Researcher: The target is a bacterial nitroreductase domain-containing protein, and the site mixes lysines, an arginine and several acids with aromatic side chains. How does a minibinder satisfy those charges while covering the nonpolar surface between them?

The target sequence is MELQQAIANRRSVKKFKRDMHIDDALLYQAIEKAADAPNHGMREPWRVVHVPKDRLGDMSKDISKFAFPNELDKQQCHYDAVTKLGGMLLLILKTDPRQRQNDENYFAFGAYAQNLMLLLYEAGIGTCWKSPLYIYDPKVRKTLGIKKDEVLAGFLYLTDLEEDMPKAPRKNRNLITLY

The starting binder is QNNESSFSKSEIKEIIALLEKLIEILENGGGNDEEIIDIIVEILKYLFKSGNKSEAFEEIKIDLFEIKEDIDDYSTEEILEVAKEFLDMLEKQQ

This is the structural model for those sequences.
Amino acid sequence: MELQQAIANRRSVKKFKRDMHIDDALLYQAIEKAADAPNHGMREPWRVVHVPKDRLGDMSKDISKFAFPNELDKQQCHYDAVTKLGGMLLLILKTDPRQRQNDENYFAFGAYAQNLMLLLYEAGIGTCWKSPLYIYDPKVRKTLGIKKDEVLAGFLYLTDLEEDMPKAPRKNRNLITLY
Amino acid sequence: QNNESSFSKSEIKEIIALLEKLIEILENGGGNDEEIIDIIVEILKYLFKSGNKSEAFEEIKIDLFEIKEDIDDYSTEEILEVAKEFLDMLEKQQ
Repeated sequence: MELQQAIANRRSVKKFKRDMHIDDALLYQAIEKAADAPNHGMREPWRVVHVPKDRLGDMSKDISKFAFPNELDKQQCHYDAVTKLGGMLLLILKTDPRQRQNDENYFAFGAYAQNLMLLLYEAGIGTCWKSPLYIYDPKVRKTLGIKKDEVLAGFLYLTDLEEDMPKAPRKNRNLITLY
Repeated sequence: QNNESSFSKSEIKEIIALLEKLIEILENGGGNDEEIIDIIVEILKYLFKSGNKSEAFEEIKIDLFEIKEDIDDYSTEEILEVAKEFLDMLEKQQ
């Protein structure tokens, strides 16, 4: 697949067929190859937790009582939504107490995540990076094994590729100026 | 099986009014996220009450729930698509 074609055509897949089987070998190869992302100090400030399809229901039950306390209908809706995926990745960023290094870690993480999504697209795996507000909830973080020097950057939903809608057009037209 | 189309006629009219308000806001420049979320939450109250629905209504419920939970990741065009799809489904039932 041509690089420019992948960058142009990869999009967040938000309407799932919800019956895709994910080949773990292809998935893990993409996770490992994405680590070629540039990162200052070679801190490699990323880790990934794979929630395979048969564990999505368990993960939903474990976190939704904290994400939606006393809201059983929302807990069930979360379960119904995520169990239709082919799998999920927890995207986890390592922080640094020094502000400059922490900023550099976020930049490196963005490069890693984009590499990952492009590699998964090339492998025929649709992705959507979700970052709902409950990723910051202390009980959700603890349940998912997020350490105090880490950020849960979100969930990467894994599903079939759906190409029924083009990307939103980019609106920043004046991104280049001459010195 | 008995819950395939469980909205009453008054409920359909109320949901259509909420959807038309949402579509108007989105077409007129997108509004703010809190206003969009508030309307989606009102729509979801109807979808949660109705119990087991057709597969198409369940997909709409999941779509709106995902939008509400992570609105910063959705363009106005993506939210509009879901809103217009649901409006079309409801208008065909009148």

Modeller: We can follow that one trial at a time, comparing each variant with the reference, the best design up to that point. The structures and binding outcomes are all predictions, with no affinity measurements behind them.

Researcher: What happens to binding when the binder carries F65L and E85N?

Modeller: Predicted binding deteriorates sharply. In the reference, binder F65 on helix 3 nestles among target F68, K74, C77 and H78, while binder E85 on helix 4 forms a salt bridge with target K15. The variant has no reliable placement on the target. Losing the ring, the charge or both could be responsible.

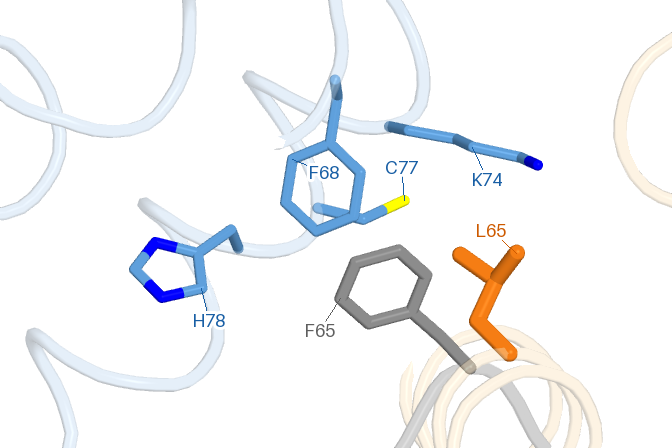
Binder mutation F65L near target F68, K74, C77 and H78, with the old side chain gray, the new one orange and target residues blue. The close-ups each come from a single predicted structure, whose polar contacts are dashed; only those that persist from model to model count as bonds in the text.

Researcher: How does D73N look for binding?

Modeller: Very promising: predicted binding improves greatly, and this becomes the reference. The binder's loop residue keeps its backbone hydrogen bond to target K14 and adds a hydrogen bond to the backbone of target W129. An amide can donate hydrogen bonds where a carboxylate cannot, and it is easier to remove from water, which may explain the gain.

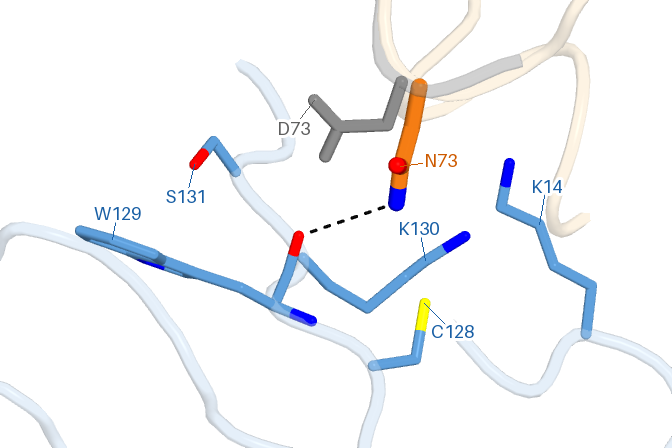
Binder mutation D73N beside target K14, C128, W129, K130 and S131.

Researcher: Does E78N leave the target bound more firmly than the reference does?

Modeller: No, less firmly, by prediction. Binder E78 on helix 4 forms salt bridges with target R11 and K14 and touches target M165. The shorter, neutral asparagine only grazes target K14. Binder N73 gains a hydrogen bond to that lysine, but apparently cannot make up for the lost charge pairing.

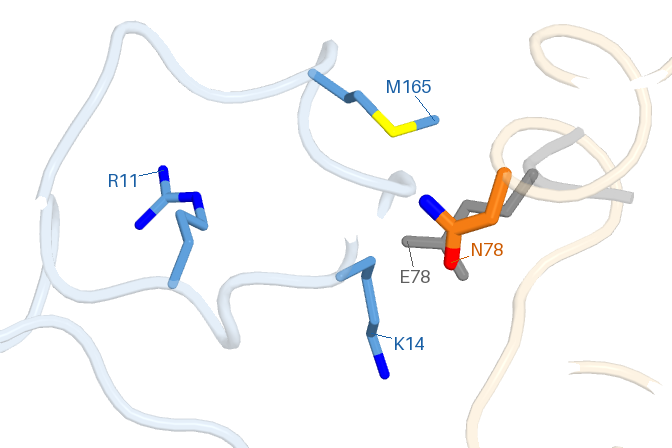
Binder mutation E78N with target R11, K14 and M165.

Researcher: What about E78T together with V82T?

Modeller: Binding probably deteriorates a great deal. Binder T78 rests against target K14, but the salt bridges are again gone, and binder K61 leaves target C77. Binder position 82, also on helix 4, only brushes target K15 with either side chain. This fits a need for the acid at 78, though V82T may add its own cost.

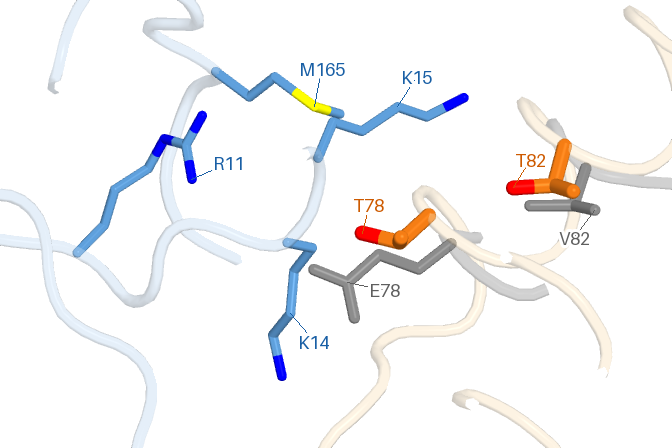
Binder mutations E78T and V82T near target R11, K14, K15 and M165.

Researcher: How do E59D and F65W look?

Modeller: Poor, with a large predicted loss. On binder helix 3, E59 hardly reaches target K84, whereas D59 forms salt bridges with target R18 and K84. Binder W65 keeps target F68, C77 and H78 but loses K74. Binder F48 also loses target K74, and binder E66 loses target Y157. The bulkier ring may unsettle its neighbours, though the mutations are not separated.

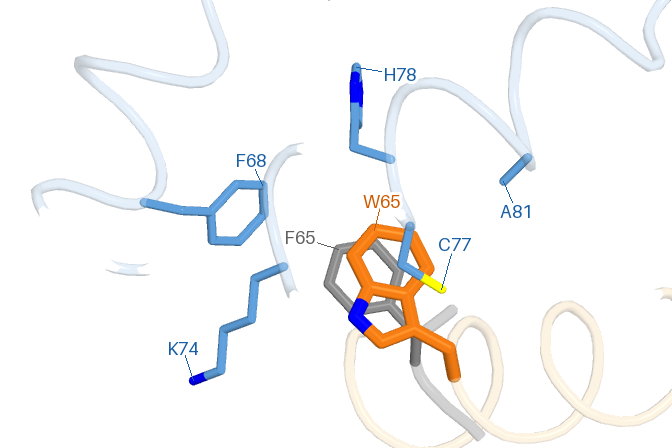
Binder mutation F65W among target F68, K74, C77, H78 and A81.

Researcher: Is the target held more firmly with E69D and N73H?

Modeller: No, the prediction is much less firmly. Binder E69 on helix 3 lies against target F68, while the shorter aspartate only skims target F68, P132 and Y134. Binder H73 keeps the backbone bond to target K14 and touches target C128, but gives up the bond to target W129. Binder K61 and E66 also lose packing, so the cost may be spread across the interface.

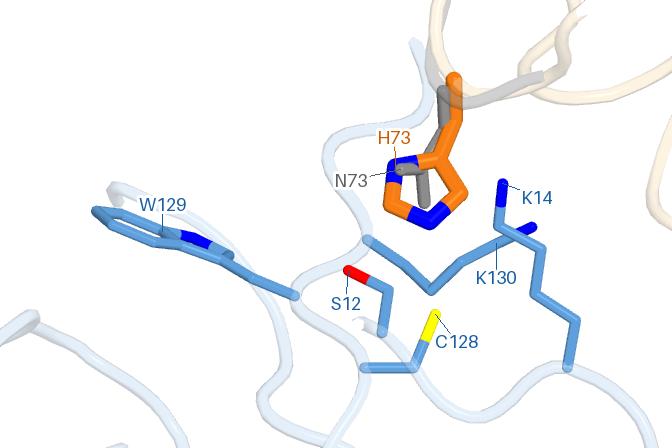
Binder mutation N73H beside target S12, K14, C128, W129 and K130.

Researcher: What happens with E69I and E81S?

Modeller: Binding probably improves, and both mutations enter the reference. Binder I69 touches target P132 as well as F68, and a hydrocarbon side chain plausibly suits those rings better than an acid. On helix 4, binder position 81 trades target M165 for P166, while binder D63, Y74 and V82 settle against that methionine. Either mutation could carry the gain. Binder N73 loses its bond to target W129, so that bond seems dispensable.

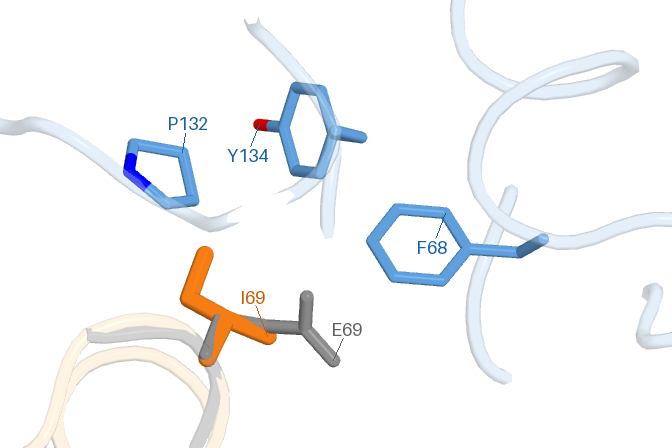
Binder mutation E69I with target F68, P132 and Y134.

Researcher: How does Y74E with E78M look?

Modeller: Poor; predicted binding falls steeply. Binder Y74, in the loop, lies against target K14 and M165 and hydrogen bonds to target K130, whereas glutamate there touches only target S12. Binder M78 reaches target K14 and K15 but cannot form salt bridges. Moving the acid into the loop does not appear to replace what the tyrosine and glutamate supply together.

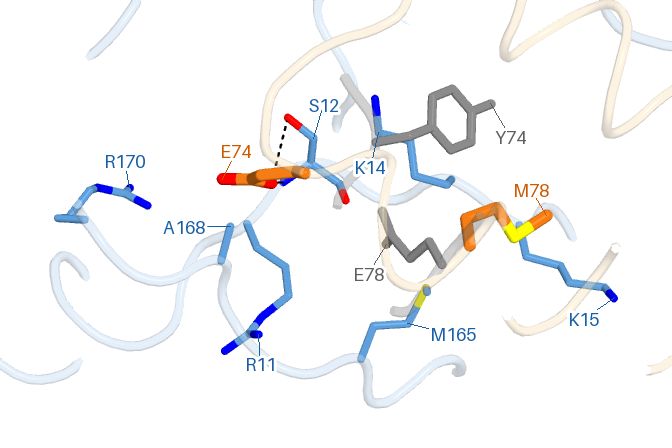
Binder mutations Y74E and E78M near target R11, S12, K14, K15 and M165, with the old binder laid onto the new pose.

Researcher: Do F48L and I62N give a firmer hold?

Modeller: No, a far weaker one is predicted. In the reference, binder F48 on helix 2 covers target D73, K74 and C77, and binder I62 on helix 3 meets target D80 and A81. The variant's position on the target is uncertain, so I cannot describe new contacts. Shrinking one side chain and making the other polar probably erodes this nonpolar contact surface.

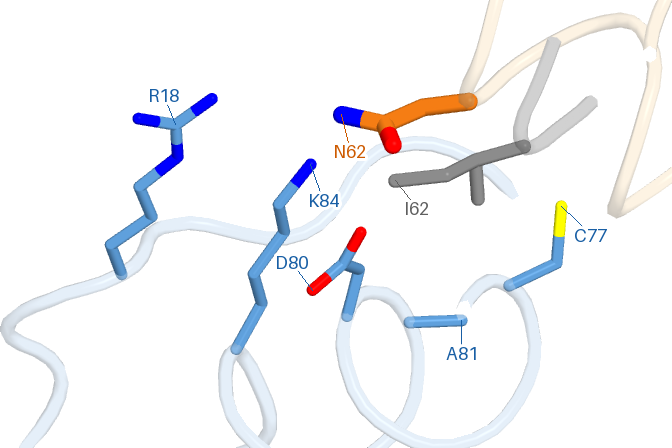
Binder mutation I62N near target R18, C77, D80, A81 and K84.

Researcher: What happens when the binder carries D63E and N73S?

Modeller: Binding probably deteriorates. On helix 3, binder E63 keeps the aspartate's salt bridge with target K15 and its contact with target M165. Binder S73 keeps the backbone bond to target K14. Elsewhere, binder E66 loses target F16 and binder Y74 loses target M165. The contacts at the mutated positions do not explain the decline.

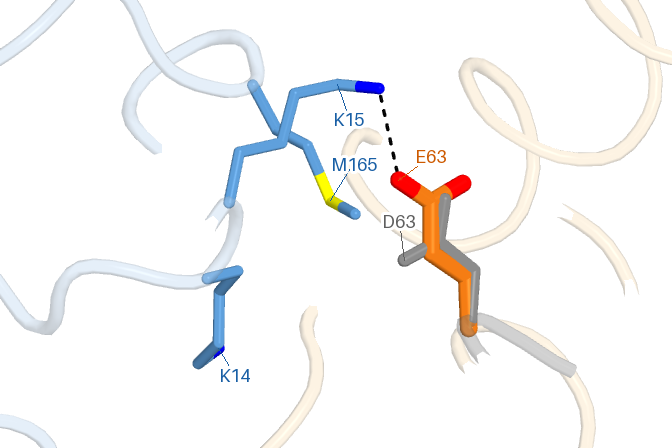
Binder mutation D63E with target K14, K15 and M165.

Researcher: How do N73K and E85Y look?

Modeller: Poor, with much weaker predicted binding and no trustworthy bound arrangement. In the reference, binder N73 bonds through its backbone to target K14, and binder E85 pairs with target K15. Adding a positive charge and removing a negative one could both be unfavorable beside those lysines.

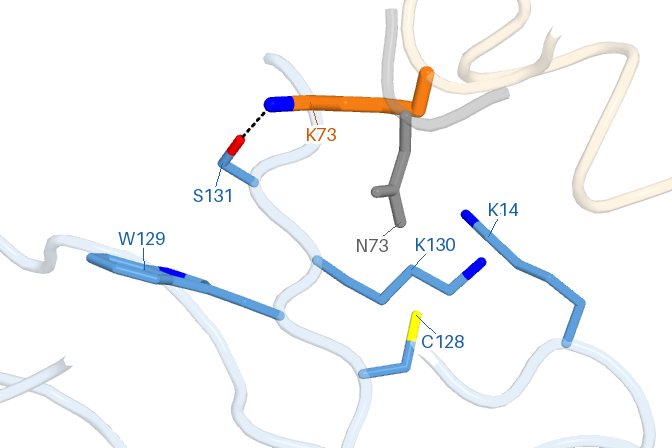
Binder mutation N73K near target K14, C128, W129, K130 and S131.

Researcher: Would E66Y and D70G bind the target more firmly?

Modeller: No, far less firmly in the prediction, which finds no dependable pose. In the reference, binder E66 on helix 3 and D70 in the loop both form salt bridges with target K130. Binder E66 also hydrogen bonds to target Y157, and binder D70 to the backbone of target S131. Removing both acids probably dismantles this network.

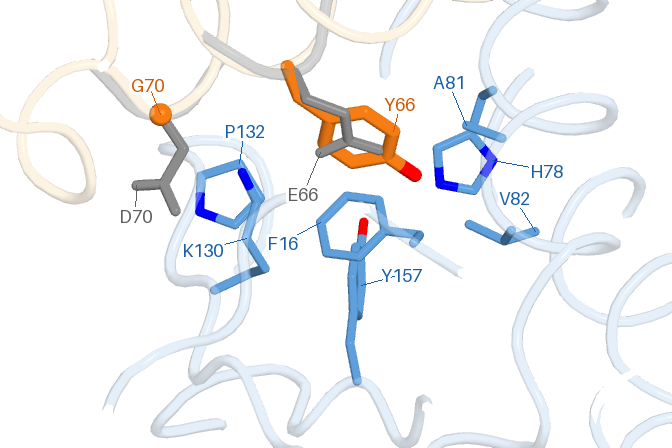
Binder mutations E66Y and D70G near target F16, K130, P132 and Y157, with the variant laid onto the earlier design's pose.

Researcher: What follows from N73Y and S81M?

Modeller: Binding probably deteriorates greatly. Binder Y73 spreads across target S12, K14, C128 and W129, adding hydrogen bonds to S12 and the W129 backbone. Binder position 81 switches from target P166 to M165. However, binder D63 and Y74 lose that methionine, and binder D70 loses its salt bridge with target K130. The larger side chains may gain their contacts at the expense of more useful ones.

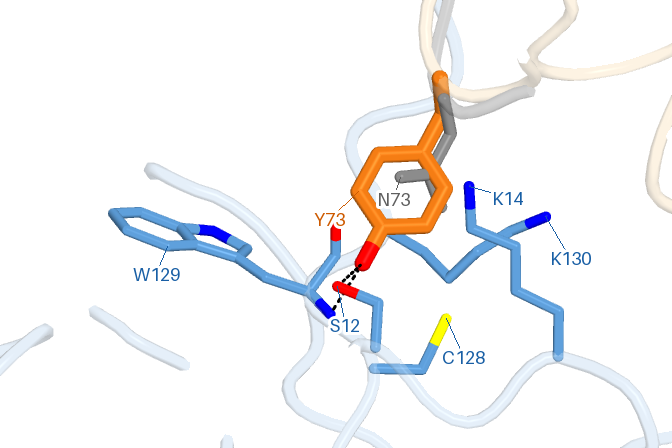
Binder mutation N73Y among target S12, K14, C128, W129 and K130.

Researcher: How does D63Q with D70S look?

Modeller: Poor; the predicted drop is large. Binder Q63 exchanges the salt bridge with target K15 for a hydrogen bond to the target K14 backbone. Binder S70 just skims target K130 and P132, losing the aspartate's salt bridge and its bond to target S131. Binder N73 picks up bonds to the target W129 and S131 backbones, but these seem a poor substitute for charge pairing.

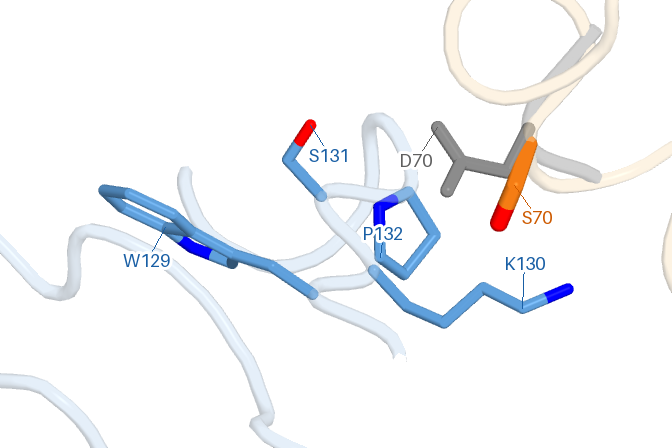
Binder mutation D70S beside target W129, K130, S131 and P132.

Researcher: Do V41E and S75T leave the target more firmly bound?

Modeller: Yes, more firmly by prediction, and both join the reference. Binder V41 on helix 2 has no lasting target contact, whereas E41 forms a salt bridge with target K74, despite lying near the acidic target E71. Binder loop position 75 grazes target A168 either way. Binder S81 moves onto target M165 as binder D63 and Y74 leave it. The new salt bridge is a plausible cause, but it is not isolated.

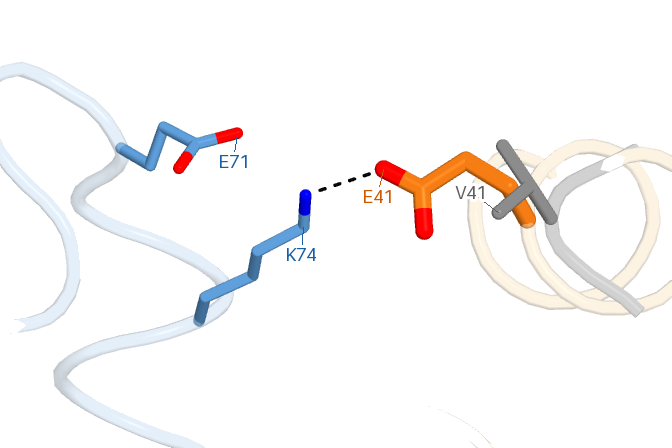
Binder mutation V41E with target E71 and K74.

Researcher: What happens with E20K and E58H?

Modeller: Binding probably stays about level, so the reference is unchanged. Binder position 20 on helix 1 makes no consistent target contact in either form. On helix 3, binder H58 rests against target D80, removing a like-charge pairing, and binder E59 gains a salt bridge with target K84. Binder E78 loses packing against target K14, so gains and losses may cancel.

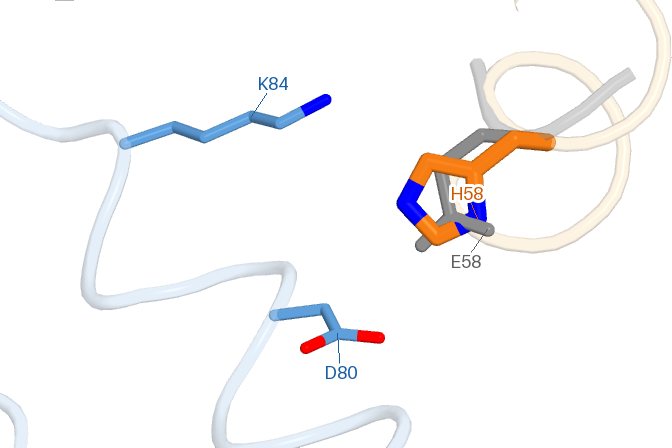
Binder mutation E58H near target D80 and K84.

Researcher: How does E66K look?

Modeller: Poor, with far weaker predicted binding. Binder E66 pairs with target K130, hydrogen bonds to target Y157 and touches target F16. Lysine abandons all of these for target A81 and the target K14 backbone, while binder I62 and I69 lose some packing. This lone mutation suggests that the position needs an acid to complement target K130.

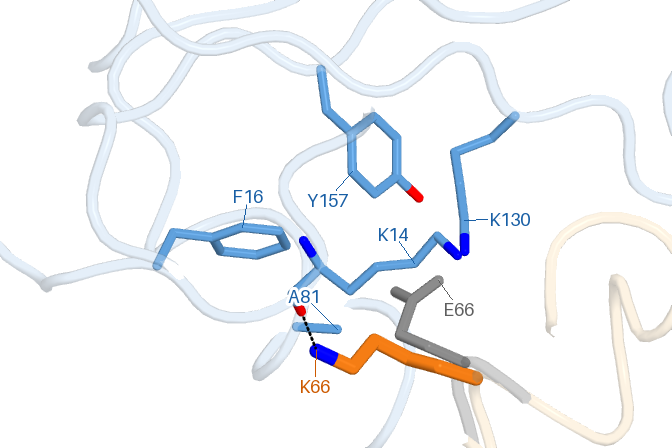
Binder mutation E66K among target K14, F16, A81, K130 and Y157.

Researcher: Which design comes out best overall?

Modeller: The one carrying V41E, E69I, D73N, S75T and E81S. It has a confidently modelled interface and far better predicted binding than the start.

Its sequence is QNNESSFSKSEIKEIIALLEKLIEILENGGGNDEEIIDIIEEILKYLFKSGNKSEAFEEIKIDLFEIKIDIDNYTTEEILSVAKEFLDMLEKQQ

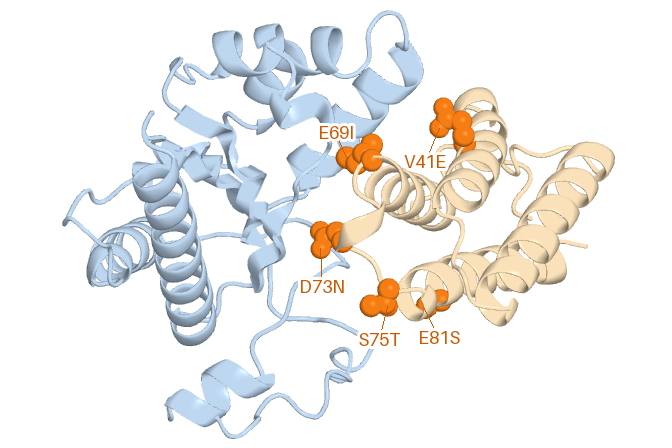
The whole final complex, with the target pale blue, the binder pale orange and side chains that differ from the start as orange spheres.

Researcher: So what does this target want from a binder?

Modeller: The predictions favor acids facing its basic residues and well-fitted nonpolar side chains alongside. Single mutations support binder E66 against target K130, binder E78 against target R11 and K14, and asparagine over aspartate at binder position 73.

Paired mutations give less certain support to binder D70 and Y74 near target K130, binder D63 and E85 near target K15, and binder E41 near target K74. They also favor binder F48, I62 and F65 over the target surface around C77 and A81, and binder I69 against target F68 and P132.

The predictions argue against neutralizing or reversing those acids, resizing the phenylalanines, or putting bulky or positive side chains at binder position 73. Extra contacts seem to be of little help when the established charge pairs are lost.